User: My target is the molybdopterin synthase sulfur carrier subunit from Micrococcales: MNVRYFAAARAAAGVDEERFELSDGDTLASLLEAILAVERPEPPAGTPPLARILSRSSFLLNEVAVRDHAAALKPADVVDVLPPFAGG

My starting design is a 68-residue minibinder: DFVRAVRRAFLRRLRNLLRRNGINYPVDEDSEEPDFAIFLRVLDGVSDKRVRRAIIALYKEAIIIDAQ

Predicted complex (target, then binder):
């Protein structure tokens, strides 16, 4: 399955898009843990840690808003990571 | 200020997009509701995939502009 990063999330992740291999029973929560487990280059100065960005982000699962992190994921799914645009 | 300008432009463009597609969903520019909450609530109320993609594109553009 694929994750697409935008704005501050893209800067912190260091990539526009990543592929993750899912196991049976994986959820958005387990995906977020996998995203944080990736070893990444140091982000640009002034960029918050990815974990902090994810905690404040909205997520789309196949272009549908997902608020419940226990939502089940499938191999063909696409998750969009959309940080807030709250000032500055 | 810049944040208010980005918010106003997003809300105005969102309202116009919905009206162009025959969706009479009120967008209150005076609401104190966070912009991402408005985006998610409006997106939940639209089933047409083409319109949904356009709404997502507007929000993505707004967060890119704000990150500058």
């Amino acid at each position: 399955m694929n994750v697409r990063y935008f704005a501050a999330a893209r800067a912190a992740a260091g990539v526009d898009e990543e592929r993750f291999e899912l196991s049976d029973g994986d959820t958005l929560a387990s995906l977020l843990e996998a995203i944080l487990a990736v070893e990444r280059p140091e982000p640009p100065a002034g960029t918050p840690p990815l974990a902090r960005i994810l905690s404040r982000s909205s997520f789309l699962l196949n272009e549908v808003a997902v608020r419940d992190h226990a939502a089940a994921l499938k191999p063909a799914d696409v998750v969009d990571v959309l940080p807030p645009f709250a000032g500055g | 200020d810049f944040v208010r300008a980005v918010r106003r432009a997003f809300l105005r463009r969102l309202r116009n997009l919905l009206r162009r597609n025959g969706i009479n969903y009120p967008v209150d520019e005076d609401s104190e509701e966070p912009d991402f909450a408005i985006f998610l609530r409006v997106l939940d109320g639209v089933s047409d995939k083409r319109v949904r993609r356009a709404i997502i594109a507007l929000y993505k553009e707004a967060i890119i502009i704000d990150a500058q």

Where does it sit?

Advisor: Its second and third helices lie against target strand residues including Phe6, Ser58, Leu60 and Leu82, and the neighboring loops. All three binder helices meet the target's C-terminal tail around Phe85. The structures here are computed, so every effect on binding is a prediction rather than a measurement.

User: Binder Asp66, in helix 3, rests against target Phe85. True or false: D66N would boost predicted affinity.

Advisor: False; predicted affinity stays about level. Asn66 cannot be placed reliably, so its contacts offer no explanation. The starting design remains the reference, the best so far, on which each round builds.

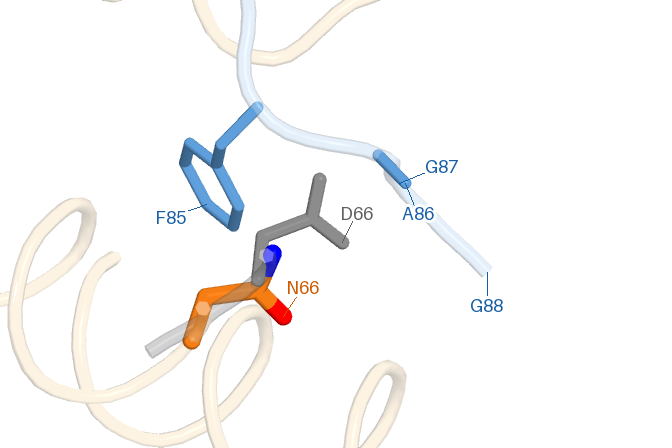
D66N, with the old side chain in gray, the new one in orange, and target Phe85 through Gly88 in blue. Here and below, any dashes link polar atoms that lie close in one sampled model; the text follows the consensus of the predictions, so the two can differ.

User: Before I order D66F at that same spot beside target Phe85, is it expected to hurt binding?

Advisor: No, it looks essentially neutral. Phe66 still touches target Phe85, while binder Leu40 loses target Ser58. An aromatic partner apparently brings no net benefit, and the reference stays.

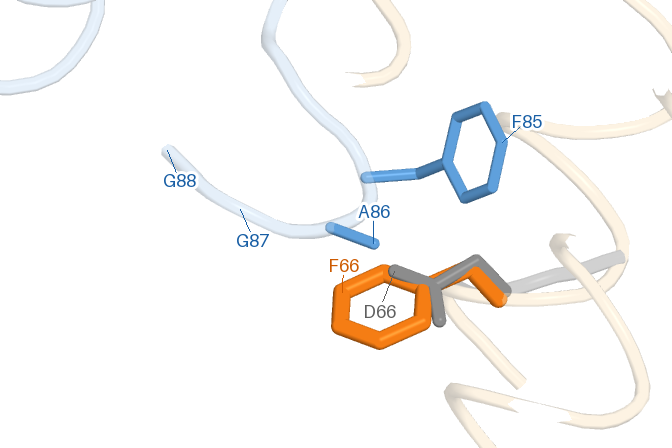
D66F beside target Phe85, Ala86, Gly87 and Gly88.

User: Binder Tyr59, in helix 3, lies against target Leu82 and Phe85. Classify predicted binding after Y59N as increased, decreased or unchanged.

Advisor: Decreased, so Tyr59 stays. The position of Asn59 is uncertain, but a short polar side chain probably cannot cover those hydrophobic residues as a ring does.

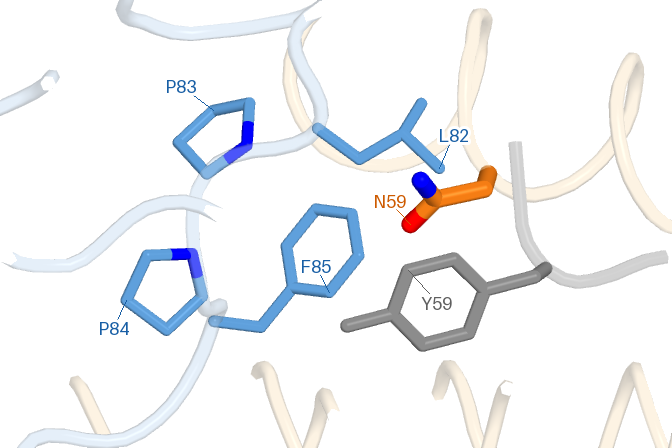
Y59N with target Leu82, Pro83, Pro84 and Phe85.

User: Binder Phe10, in helix 1, shares target Phe85 with binder Asp66. Assess whether F10Y with D66E damages binding.

Advisor: It doesn't; modeled binding is stable. Both new residues touch target Phe85, and Glu66 also reaches target Ala86, hydrogen bonding to its backbone. The extra contact brings no evident gain, and neither mutation is kept.

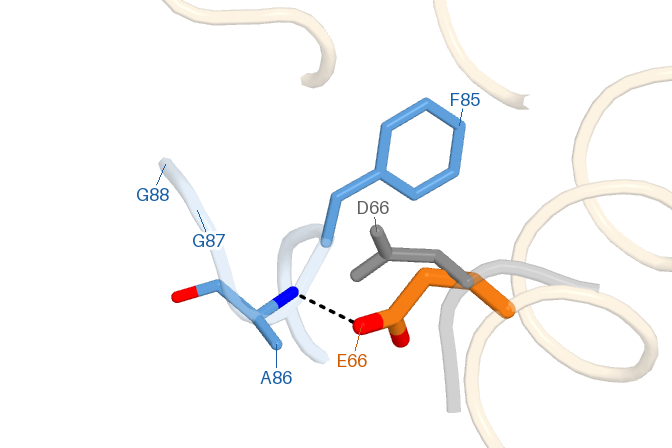
D66E next to target Phe85 through Gly88.

User: Binder Arg41, in helix 2, only grazes target Arg67. True or false: R41Q would raise affinity.

Advisor: False; computed affinity holds steady. Gln41 is just as peripheral, though binder Asp66 picks up target Ala86. The arginines may be too loosely associated for removing a charge to matter. The reference is unchanged.

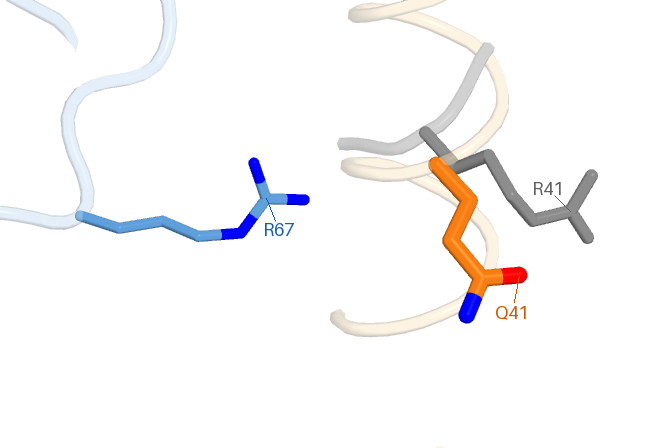
R41Q near target Arg67.

User: Binder Phe39, in helix 2, touches target Leu82. Binder Lys60, in helix 3, touches target Phe6 and Leu82 and forms a salt bridge with Asp80. Would ordering F39R with K60A cost me binding?

Advisor: Yes, predicted binding suffers, and the pair is dropped. Neither new side chain has a dependable placement. Putting charge on a hydrophobic patch and removing the salt bridge are both plausible costs, which this round cannot separate.

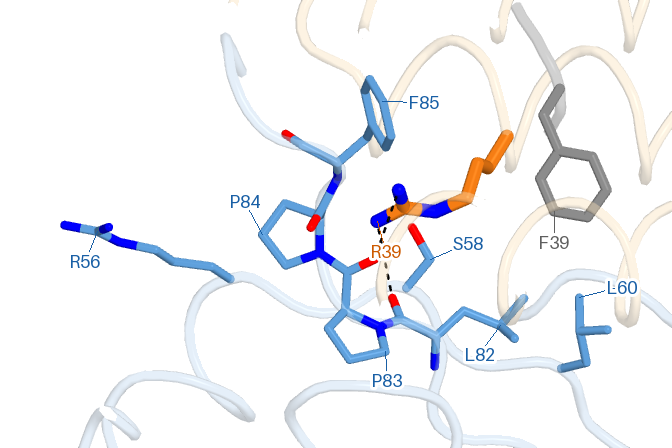
F39R among target residues including Ser58, Leu60, Leu82 and Phe85.

User: Binder Val3, in helix 1, meets target Gly87, and binder Asp66 meets target Phe85. Is binding increased, decreased or unchanged by V3T with D66M?

Advisor: Essentially unchanged in the prediction, so neither is carried forward. Thr3 has no lasting target contact, while Met66 keeps target Phe85. Position 66 seems to tolerate quite varied chemistry.

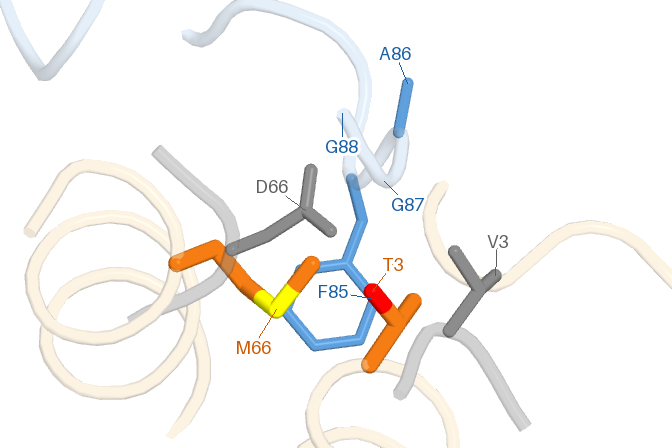
D66M and V3T with target Phe85 through Gly88.

User: In helix 2, binder Leu40 rests on target Ser58, and binder Leu43 skims target Leu60, Glu63 and Ala65. Assess whether L40M with L43W harms binding.

Advisor: It doesn't; predicted binding is about the same. Met40 contacts target Ala65 and Arg67, with a backbone hydrogen bond to the latter, and Trp43 lies on target Val64 and Ala65. Binder Arg7 and Asp35 gain contacts with the target's tail, but binder Phe39 loses target Leu82, and binder Arg52 and Arg53 lose target Glu63. Gains and losses may cancel. The reference stands.

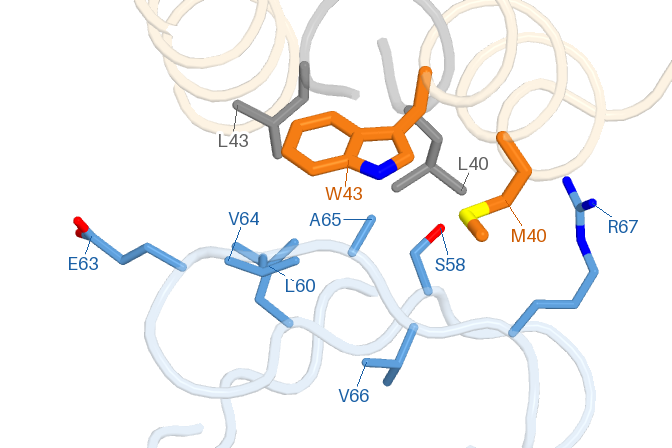
L40M and L43W with target Ser58, Leu60 and Glu63 through Arg67.

User: Binder Phe36, in helix 2, makes only glancing contact with target Ser58 and Pro84. True or false: F36Q would boost affinity.

Advisor: True, predicted affinity goes up. Gln36 hydrogen bonds to target Ser58 and to the backbone of target Arg56 and Leu82, while fitting against Ser58 and Pro84. Its amide can both donate and accept hydrogen bonds, which likely suits polar groups that a phenyl ring cannot satisfy. This variant becomes the reference.

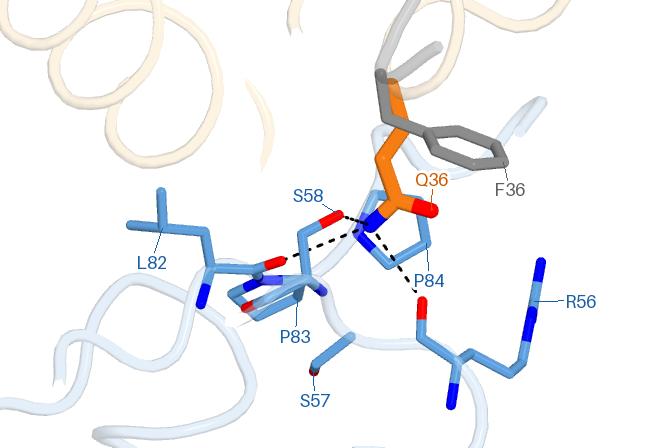
F36Q with target Arg56 through Ser58 and Leu82 through Pro84.

User: Binder Tyr59 now touches target Leu82 and hydrogen bonds to the backbone of target Pro83. Before I order Y59E, does it hurt binding?

Advisor: Yes, modeled binding suffers badly, and Tyr59 stays. Where Glu59 settles is unclear. It probably gives up the ring's packing while bringing charge to a nonpolar surface, and a carboxylate cannot donate a hydrogen bond to proline's carbonyl.

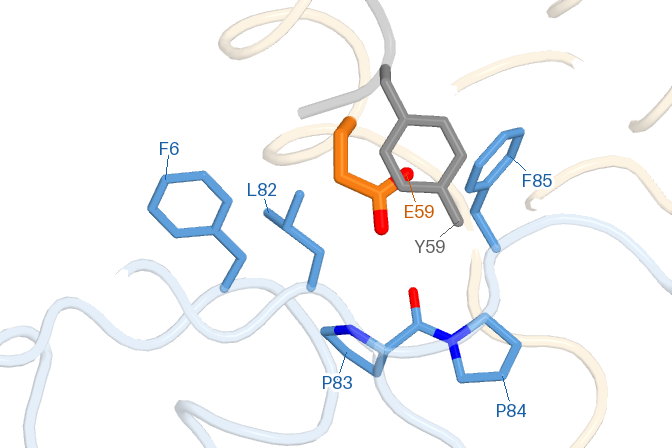
Y59E with target Phe6 and Leu82 through Phe85.

User: In helix 3, binder Arg52 hydrogen bonds to the backbone of target Glu63, and binder Ile56 sits against target Leu60 and Glu63. How would you classify binding after R52N with I56L?

Advisor: Decreased, by prediction, so both are set aside. Neither residue is modeled with certainty. Asparagine may be too short for the hydrogen bond, or leucine's different branching may fit less well.

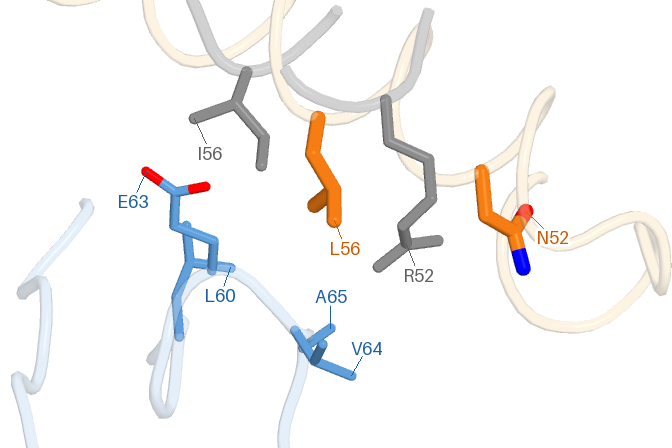
I56L and R52N facing target Leu60, Glu63, Val64 and Ala65.

User: Binder Asp35, in helix 2, touches target Phe85. Binder Lys60 lies near the target's like-charged Arg4 while engaging Phe6, Leu82 and Asp80. Assess whether D35Y with K60E damages binding.

Advisor: It does; computed binding weakens. Tyr35 contacts target Pro84 and Phe85, hydrogen bonding to the latter's backbone. Glu60 keeps only target Phe6, and binder Tyr59 loses its hydrogen bond. An acid facing target Asp80 is a likely cost, though that change is not isolated. Neither is kept.

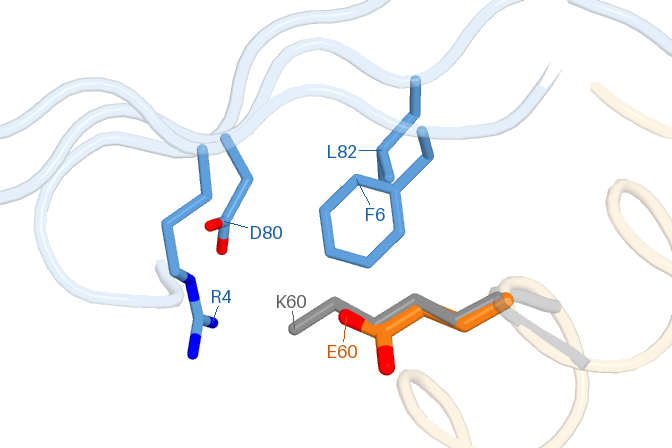
K60E with target Arg4, Phe6, Asp80 and Leu82.

User: Binder Ile64, in helix 3, just brushes target Phe6 and Ala7. True or false: I64E would strengthen binding.

Advisor: True, binding is predicted to strengthen. Glu64 forms a salt bridge with target Arg10, rests on target Ala7 and hydrogen bonds to its backbone. Binder Asp35 also gains a hydrogen bond to the backbone of target Phe85. The carboxylate seems to use polar partners that isoleucine leaves idle. I64E joins F36Q in the reference.

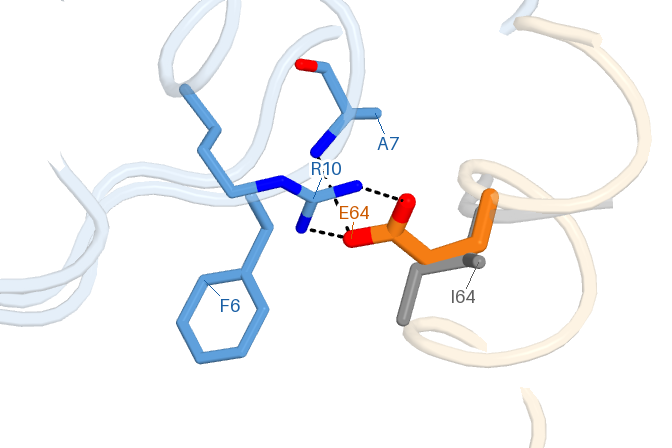
I64E beside target Phe6, Ala7 and Arg10.

User: Binder Arg52 holds the backbone of target Glu63, and binder Lys60 pairs with target Asp80 across Phe6 and Leu82. Before R52S with K60Y goes on my order sheet, does it hurt?

Advisor: Yes, expected binding falls, so the reference stays. Ser52 makes no consistent contact. Tyr60 preserves the packing and hydrogen bonds to target Arg4 and Asp80, but cannot form a salt bridge. Binder Asp35, Gln36 and Tyr59 also lose hydrogen bonding to the target's backbone. Either mutation could be responsible.

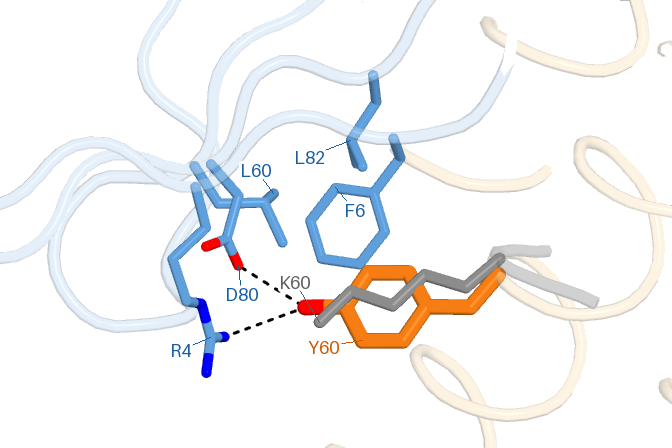
K60Y among target Arg4, Phe6, Leu60, Asp80 and Leu82.

User: Binder Val3 touches target Gly87, while binder Tyr59 engages target Leu82 and Pro83. Classify the effect of V3F with Y59V on binding.

Advisor: Decreased in the model, and neither is adopted. Phe3 keeps target Gly87, but Val59 touches only target Phe85, and binder Gln36 loses its bond to target Arg56. Given the other substitutions at 59, losing tyrosine's reach and hydroxyl is the likelier cause, although Phe3 may contribute.

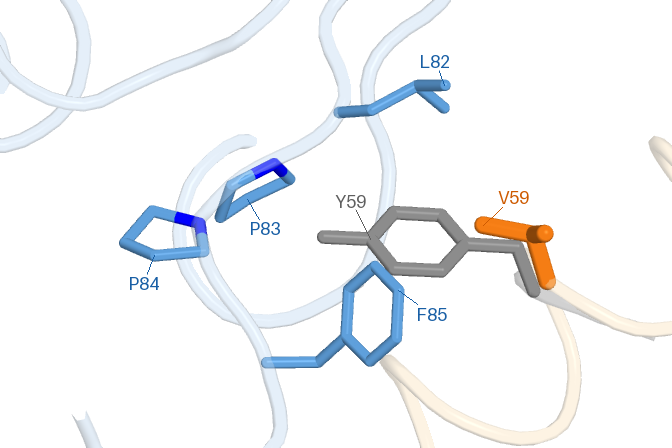
Y59V against target Leu82 through Phe85.

User: Binder Asp35 and Asp66 both touch target Phe85, and hydrogen bond to the backbone of target Phe85 and Ala86, respectively. Assess whether D35G with D66A damages binding.

Advisor: It doesn't; predicted binding improves greatly, and both enter the reference. Gly35 scarcely reaches target Phe85, while Ala66 still lies against it. Binder Tyr59 gains contact with that residue and binder Val6 loses it. These contacts don't explain so large a gain. Removing charges near the hydrophobic ring may help, as may alanine's preference for helices, but neither mutation can be credited alone.

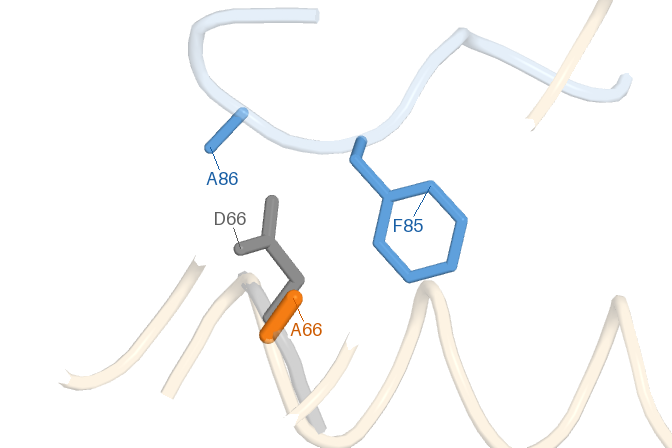
D66A beside target Phe85 and Ala86.

User: Binder Arg7, in helix 1, leans on target Phe85. True or false: R7W would boost affinity.

Advisor: False; predicted affinity drops sharply, so Arg7 stays. Trp7 still meets target Phe85, and binder Val6 regains it, but the hydrogen bonds from binder Gln36 to target Arg56 and binder Tyr59 to target Pro83 disappear. The bulky indole may push the interface out of alignment.

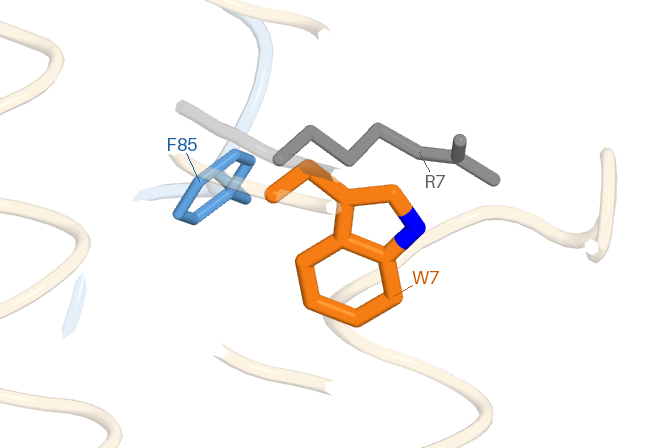
R7W next to target Phe85.

User: Binder Pro34, in a loop, has no stable target contact, while binder Gln36 hydrogen bonds to target Arg56, Ser58 and Leu82. If I order P34N with Q36H, will binding suffer?

Advisor: Yes, the predicted loss is large, and the pair is discarded. Asn34 only grazes target Gly88. His36 touches target Ser57, Ser58 and Pro84 and keeps the Ser58 hydrogen bond, but the backbone bonds vanish, as does binder Arg52's bond to target Glu63. Histidine probably cannot match glutamine's geometry, and replacing proline may also loosen the loop.

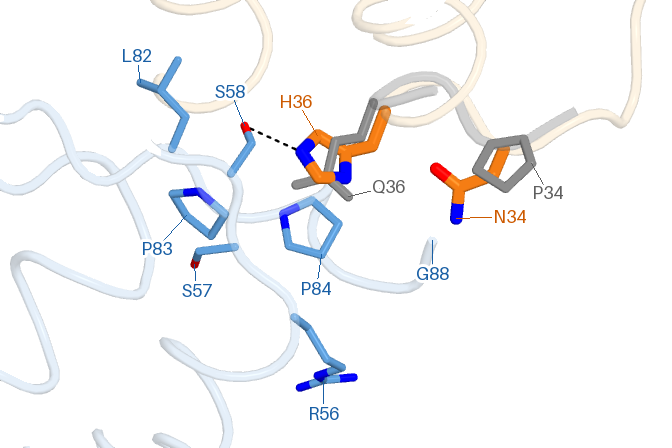
Q36H and P34N with target Arg56 through Ser58, Leu82 through Pro84, and Gly88.

User: Which variant ranks highest overall?

Advisor: The one carrying D35G, F36Q, I64E and D66A, which is predicted to bind far better than the start: DFVRAVRRAFLRRLRNLLRRNGINYPVDEDSEEPGQAIFLRVLDGVSDKRVRRAIIALYKEAIEIAAQ

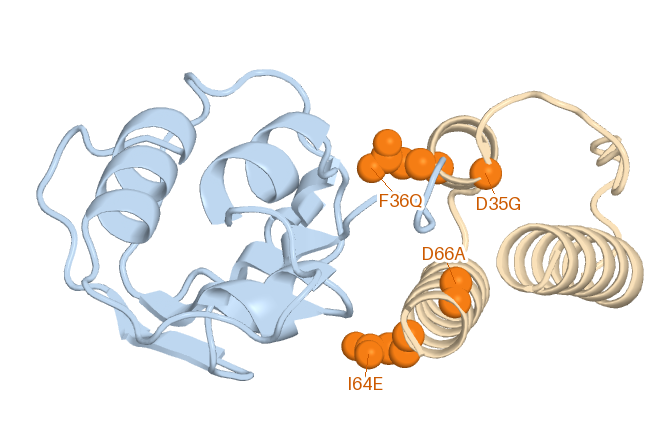
The whole final complex, with the target pale blue, the binder pale orange, and side chains that differ from the start as orange spheres.

User: What does this target want from a binder?

Advisor: The predictions favor a hydrophobic center with well-matched polar groups around it. Binder Tyr59 covers target Leu82 and Phe85 and hydrogen bonds to the backbone of Pro83. Binder Phe39, Ile56 and Ile63 extend that nonpolar surface, though their individual contributions are untested.

Around this center, they favor glutamine at binder position 36 for target Ser58 and the nearby backbone, and glutamate at 64 for target Ala7 and Arg10. Keeping binder Lys60 opposite target Asp80 and binder Arg52 by target Glu63 also looks preferable, on the evidence of paired mutations. Beside target Phe85, the small, uncharged combination of binder Gly35 and Ala66 is favored, although other changes at 66 make little difference.

The predictions argue against asparagine, glutamate or valine in place of binder Tyr59, and against tryptophan at 7. Less certainly, they disfavor histidine at 36, arginine at 39 and loss of the positive charge at 60. Added bulk or extra contacts alone do not reliably improve predicted binding, so the favored designs preserve the hydrogen bonds that binder Gln36 and Tyr59 make to the target's backbone.